# Fitting a nanobody to a DUF2384 protein

The target is a DUF2384 domain-containing protein from Microbacteriaceae, and the sequence here may be just one domain of it.

Target sequence: MDVVEYGSWRRAGDEARELTIAQIATRRREVLGVRLVAYIGGEGTTSVVGAWVEGRAVPSADSDARLRTAFHALGILLERWDAVTIQSWFKGMNPLLGDVSPSRFLRERAPEAASDVLVAARFAMIS

Starting nanobody (VHH): QVQLQESGGGLVQAGGSLRLSCAASGRTSSIVAVAWFRQTPGKEREFVAAIKLSSGRTLYADSVKGRLTISRGNAKNTVSLQMNVLKPDDTAVYYCAALVDTDDYGAIYWGQGTQVTVSS

Here is the predicted structure of the unmutated complex.
């Protein structure tokens, strides 16, 4: 067998594109925690996550892109990991990202950096 | 479709060196990262090292840090694993794997493997 295809990775990608941020935050804030969601989105407070869930605010385009990448990576990692392990992965330094945590990498980098985080997540699942 | 071929395996004495190579063919422009794994009979496949091709950044298993180095090879579409100070515990079949970017979907292509045997 020369190739392995991961159907759950397709679903993670589809959800990251198709759901609203309110829907994603409602379903996923308990896995990442509200602090991590706010941090990745580039926000200074956790109350903003509640505002997104309740429809009282809409993330900026940059926050939206960062969050969608984070939720895509989350969906990949859920293949084998629980919430505690996933949160540790987002917070821990990652050599594939230049010894920066995935959460910091997403917060600080442009959208093209998104593929780097997804590569790191996919390798975490096969190692 | 991507095909991978490993080479460079063989028998070496402990403390010795080998250089493994992974040559990719087919739709190689879609490869975003390459990794080496190893497997001994009766055990699960173990991650060894990875390189992200766009940046050249690397990741190593703790068991091989400082002894093994993954890099882009000299030939086009190759990745190398330089193996130094080899130990009997490094004896395994070594596989290269390529992560291919297919929009929101990932695929992993595997080579056929090359045997590395480190004698005492």
């Amino acid at each position: 067998m020369d190739v392995v295809e991961y159907g759950s990775w397709r679903r993670a990608g589809d959800e990251a594109r198709e759901l609203t941020i309110a829907q994603i935050a409602t379903r996923r804030r308990e896995v990442l925690g509200v602090r991590l969601v706010a941090y990745i989105g580039g926000e200074g407070t956790t109350s903003v996550v509640g505002a997104w869930v309740e429809g009282r605010a809409v993330p900026s385009a940059d926050s939206d892109a960062r969050l969608r990448t984070a939720f895509h990576a989350l969906g990949i990692l859920l293949e084998r990991w629980d919430a505690v392990t996933i949160q540790s992965w987002f917070k821990g330094m990652n050599p594939l990202l230049g010894d920066v945590s995935p959460s910091r990498f997403l917060r600080e980098r442009a959208p093209e950096a998104a593929s780097d985080v997804l590569v790191a997540a996919r390798f975490a699942m096969i190692s | 479709q991507v095909q991978l071929q490993e080479s460079g395996g063989g028998l070496v004495q402990a403390g010795g060196s080998l250089r493994l190579s992974c040559a990719a063919s087919g739709r190689t422009s879609s490869i975003v990262a390459v990794a080496w794994f190893r497997q001994t009979p009766g055990k699960e496949r173990e991650f060894v090292a990875a390189i992200k091709l766009s940046s050249g950044r690397t990741l190593y298993a703790d068991s091989v840090k400082g002894r093994l180095t993954i890099s882009r090879g000299n030939a086009k579409n190759t990745v190398s694993l330089q193996m130094n100070v080899l130990k009997p515990d490094d004896t395994a079949v070594y596989y290269c794997a390529a992560l291919v970017d297919t929009d929101d979907y990932g695929a992993i292509y595997w080579g056929q493997g090359t045997q590395v045997t480190v004698s005492s």

Numbering runs sequentially along each chain, not by an antibody scheme. The site combines the target's N-terminal stretch and the helix after it, a loop around Leu96, and the C-terminal helix from Asp116 to the chain's end. All structures and binding effects described here are computed, and none comes from an experiment.

Each candidate makes one or two swaps in the current lead, the best nanobody so far, and is compared with it.

## A35V and Y109D

What happens when CDR1 takes A35V and CDR3 takes Y109D? The pair comes out behind in the prediction and is dropped. Ala35 lies against the target's Phe123 and Tyr109 against its Val3, but the candidate has no reliable placement. Valine may crowd the ring, or aspartate may suit a nonpolar neighbor poorly; their effects cannot be separated here.

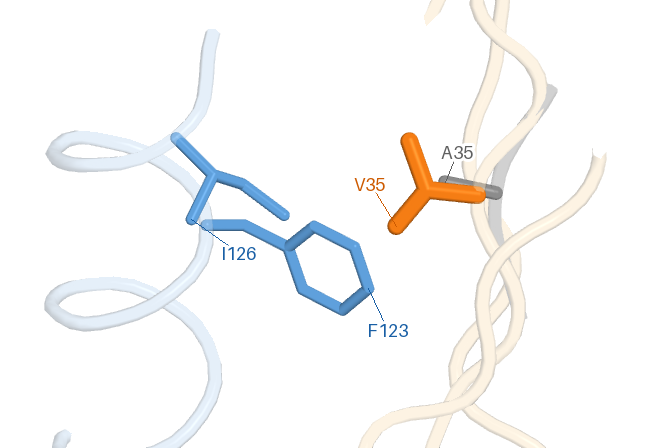
A35V overlaid on the lead's pose near Phe123 and Ile126, with the old side chain gray, the new one orange and target residues blue. Throughout, dashed lines are the polar contacts of just the one model drawn; the description keeps to bonds found in a majority of the models.

## D104S

How does D104S, in CDR3, fare? It is computed to be unfavorable. Asp104 forms a salt bridge with the target's Arg17, and with serine the binding position becomes uncertain. The missing charge may matter in this particular lead, which stays in place.

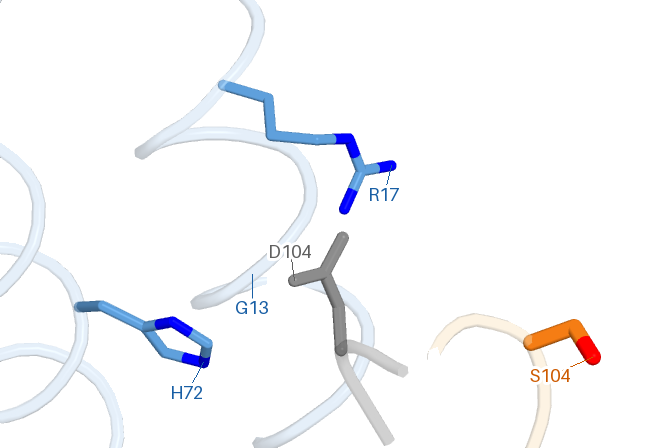
D104S overlaid on the lead's pose near target Gly13, Arg17 and His72.

## K52W

What does K52W do in CDR2? It brings a predicted loss. Lys52 makes a salt bridge with the target's Asp116 and a hydrogen bond to its Leu96 backbone. The tryptophan candidate finds no convincing pose, perhaps because a rigid double ring cannot fit where a flexible chain does.

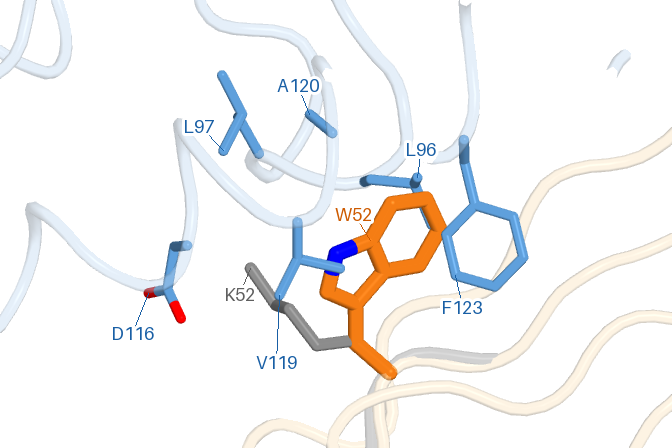
K52W overlaid on the lead's pose near target Leu96, Asp116 and Val119.

## Y105L

And Y105L, in CDR3? It scores below the current lead. Tyr105 rests against the target's Arg10, and with leucine the modelled complex is unreliable. An aromatic face probably offers arginine something that a branched aliphatic chain cannot.

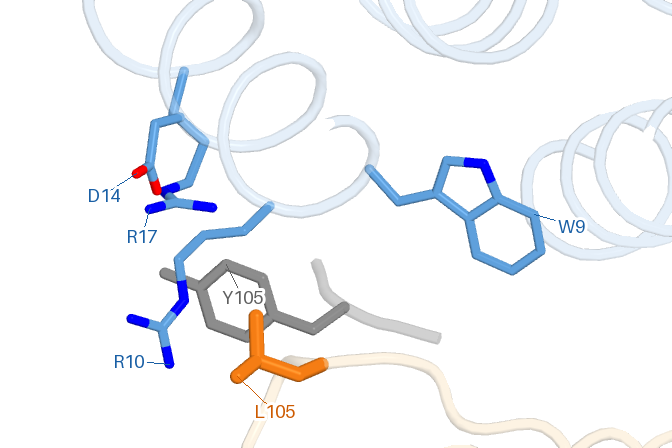
Y105L overlaid on the lead's pose near target Trp9, Arg10 and Asp14.

## Y109N

How does CDR3 respond to Y109N? The swap is computed to be unfavorable, leaving the lead unchanged. Tyrosine covers the target's Val3, whereas asparagine yields no trustworthy pose. A short polar side chain likely gives that valine too little nonpolar surface.

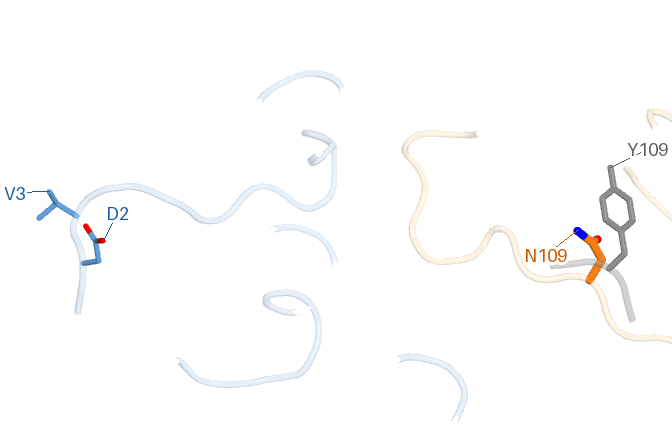
Y109N near target Asp2 and Val3.

## A33E

What follows from A33E, in CDR1? The candidate falls far behind in the prediction. Ala33 touches the target's Phe123, and with glutamate no dependable arrangement emerges. Burying a negative charge beside that ring is a plausible cost.

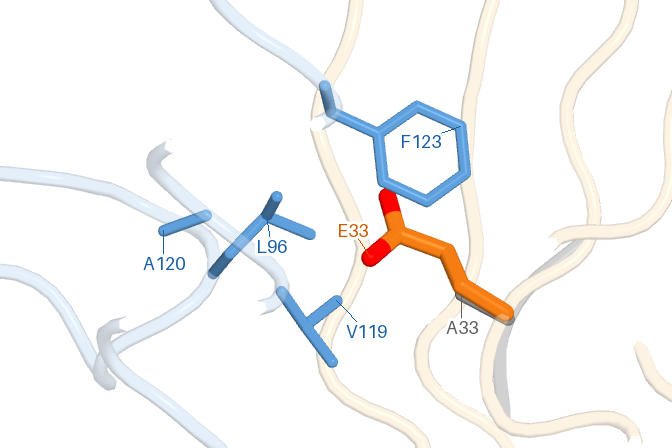
A33E overlaid on the lead's pose near target Leu96, Val119 and Phe123.

## G106Y

Where does G106Y, in CDR3, leave us? With a predicted loss. Gly106 only grazes the target's Glu5, Tyr6, Trp9 and Arg122, and the tyrosine candidate cannot be placed with confidence. The gap may be too narrow for a ring, or the loop may need glycine's flexibility.

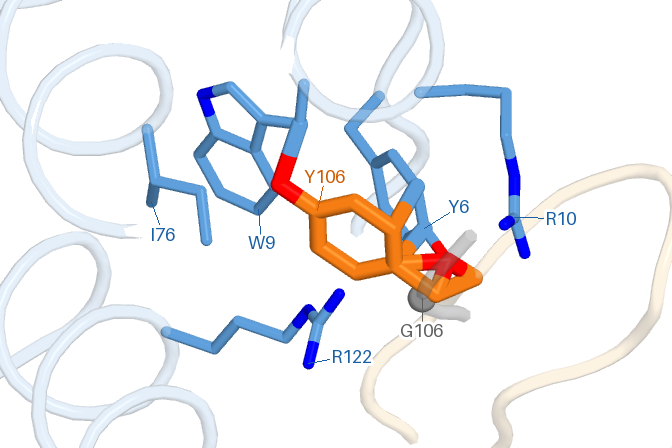
G106Y near target Tyr6, Trp9, Arg10 and Arg122.

## T58I and L99Y

What about T58I in CDR2 together with L99Y in CDR3? The pair scores below the current lead, with an uncertain pose. Thr58 merely brushes the target's Pro95 and Leu96, while Leu99 nestles against its Val119, Arg122 and Phe123. Crowding by tyrosine is a reasonable suspicion, though either swap could be responsible.

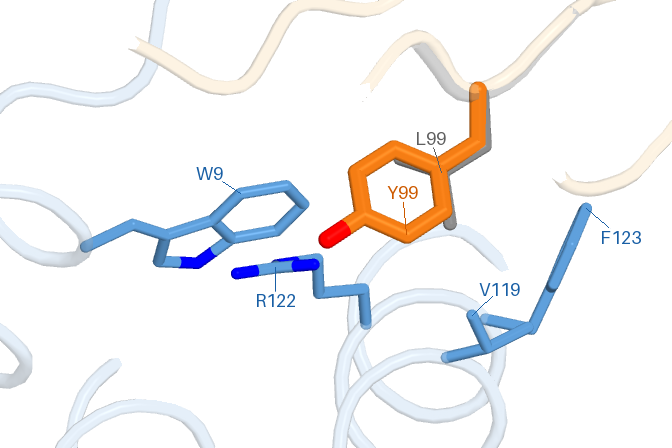
L99Y overlaid on the lead's pose near target Trp9, Val119, Arg122 and Phe123.

## S54Y

How does S54Y, in CDR2, compare? It comes out behind in the prediction. Ser54 has no consistent contact with the target, yet tyrosine leaves the placement in doubt. The contacts do not explain this result.

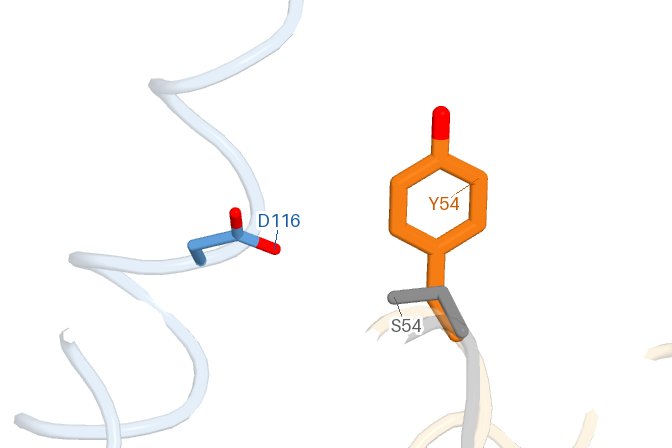
S54Y overlaid on the lead's pose near target Asp116.

## R57N

What is the effect of R57N, in CDR2? It scores above the current lead and takes its place. Arg57 stretches along the target's Leu96, Leu97 and Gly98. Asn57 touches only Leu96 but adds a hydrogen bond to its backbone, suggesting that a short, well-placed amide serves better than a long charged chain.

Elsewhere, Lys52 gains contact with the target's Val119, Asp104 gains a backbone hydrogen bond with its His72, and Ile108 loses contact with its Tyr6.

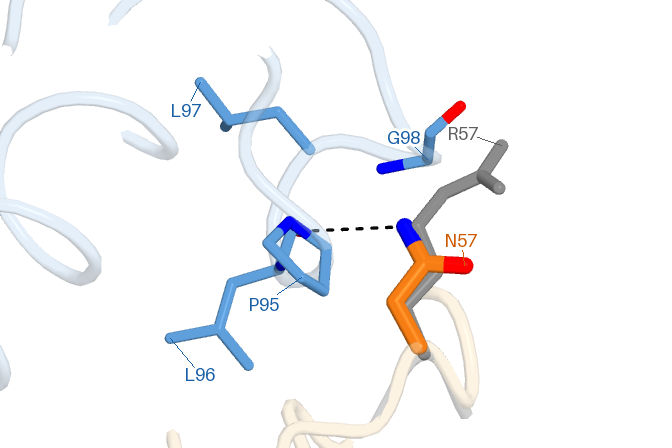
R57N near target Pro95, Leu96, Leu97 and Gly98.

## Y109P

What does Y109P do to CDR3? It produces a large predicted loss, with no credible pose. The tyrosine covering the target's Val3 is gone, as with asparagine. Proline may also distort the stretch where the nanobody's Ile108 and Trp110 make backbone hydrogen bonds with the target's Val4 and Asp2.

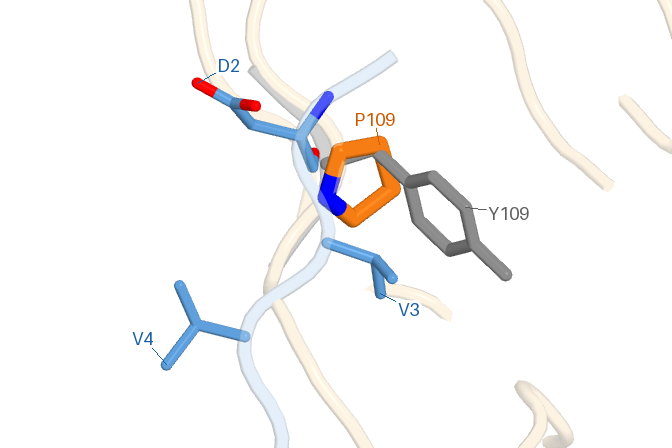
Y109P overlaid on the lead's pose near target Asp2, Val3 and Val4.

## L99F

How does L99F, in CDR3, turn out? It scores far below the current lead. Leu99 now sits among the target's Trp9, Val119, Arg122 and Phe123, and phenylalanine gives no settled complex. Both residues are hydrophobic, so shape is the likelier problem, consistent with the earlier candidate carrying tyrosine here.

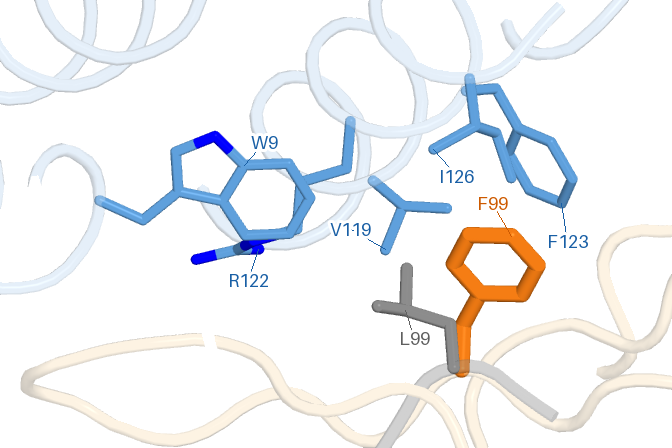
L99F near target Trp9, Val119, Arg122 and Phe123.

## A33W

And A33W, in CDR1? It comes out about level in the prediction and is not kept. Trp33 meets the target's Leu96 instead of Phe123, and the pose shifts. The nanobody's Ala35 and Ala50 lose Phe123, while its Phe47 moves there from Ser127. Phe37 picks up the target's Ser127, and Ile108 its Arg122. Uncharged bulk seems to be tolerated through rearrangement.

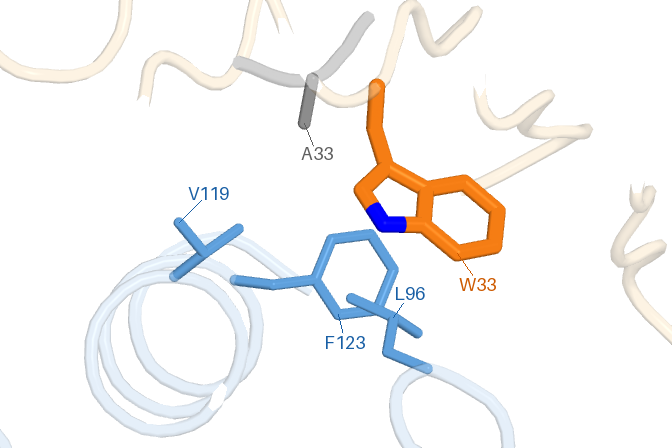
A33W near target Leu96, Val119 and Phe123.

## K52L

What comes of K52L, in CDR2? It is computed to be favorable and becomes the current lead. Leucine gives up lysine's salt bridge with the target's Asp116, but still touches Asp116 and Val119 and adds contact with Leu96. Meanwhile, the nanobody's Ser54 forms a hydrogen bond with Asp116.

A medium-sized hydrophobe apparently fits where tryptophan does not, with serine supplying the acid's polar partner.

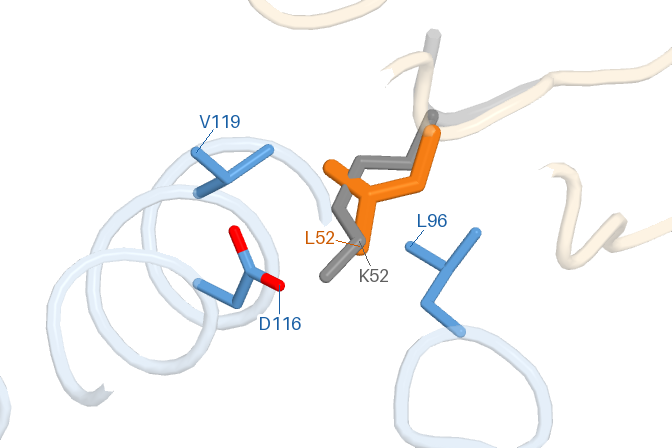
K52L near target Leu96, Asp116 and Val119.

## A33G and I108L

How do A33G in CDR1 and I108L in CDR3 fare together? They bring a predicted gain, and both carry forward. Gly33 only skims the target's Phe123, which alanine touches more fully. Leu108 keeps the backbone hydrogen bond with the target's Val4 and the contact with Ile126, but loses Tyr6 and Trp9, which isoleucine reaches in the preceding lead. These thinner contacts do not explain the gain, and neither swap can take the credit alone.

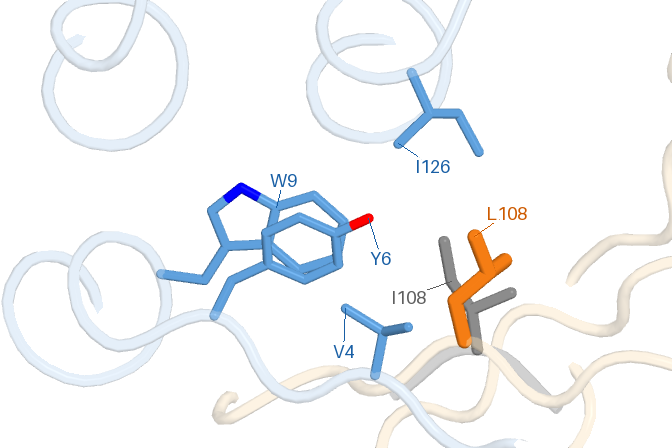
I108L near target Val4, Tyr6, Trp9 and Ile126.

## D104G and A107I

What do D104G and A107I, both in CDR3, do? The pair is computed to be roughly neutral, so the lead stands. Asp104 has no steady target contact by now, which may be why its charge is dispensable here, unlike in the serine candidate. Gly104 makes backbone hydrogen bonds with the target's His72 and Arg122.

Ile107 leans on the target's Glu5, which alanine only grazes, and Tyr105 gains contact with its Asp14. Extra contacts need not improve predicted binding.

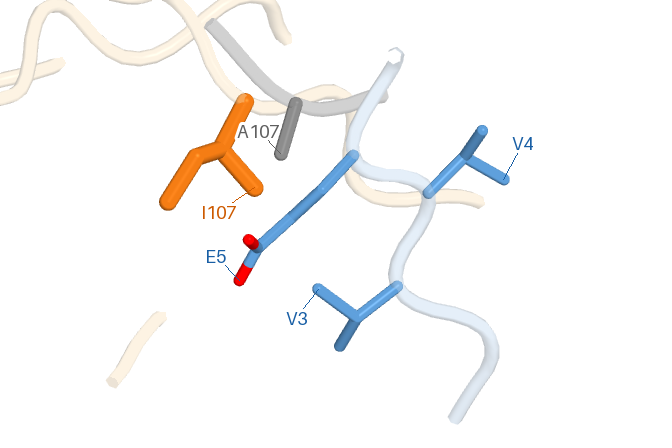
A107I near target Val3, Val4 and Glu5.

## The resulting nanobody

The best design carries R57N, K52L, A33G and I108L. It comes out far ahead of the start in the prediction, with a confidently modelled interface.

Final sequence: QVQLQESGGGLVQAGGSLRLSCAASGRTSSIVGVAWFRQTPGKEREFVAAILLSSGNTLYADSVKGRLTISRGNAKNTVSLQMNVLKPDDTAVYYCAALVDTDDYGALYWGQGTQVTVSS

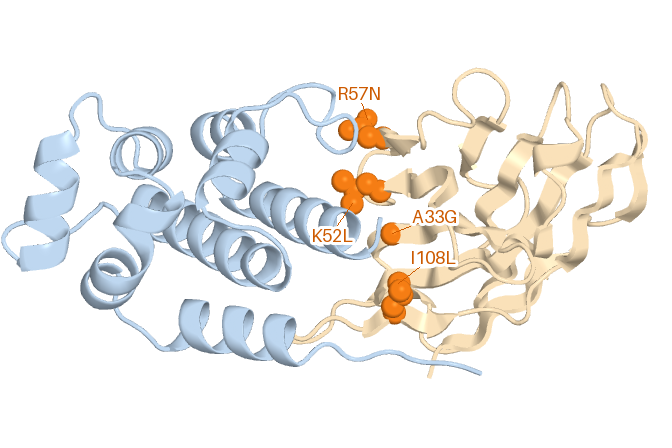
The whole final complex, with the target pale blue, the nanobody pale orange and side chains that differ from the start as orange spheres.

## What this target wants from a binder

Along the target's C-terminal helix, the predictions favor compact nonpolar side chains. The nanobody's Ala35 and Ala50 meet Phe123, Val32 meets Val119, and Leu99 fits among Trp9, Arg122 and Phe123. Framework Phe37 and Phe47 cover the target's Ile126 and Ser127. Position 33 is glycine in the best design, though that swap is never tested alone.

Around the target's Leu96 and Asp116, they favor moderate hydrophobes and short polar groups over the original positive charges. Leu52 and Leu59 flank Leu96, Asn57 bonds to its backbone, and Ser54 bonds to Asp116.

Toward the target's N-terminus, they favor backbone hydrogen bonds from Leu108 to Val4 and from Trp110 to Asp2, with Tyr109 against Val3 and Tyr105 against Arg10.

The predictions argue against glutamate at nanobody position 33, large rings at 52, 54, 99 and 106, and giving up the tyrosines at 105 and 109, especially for proline at 109.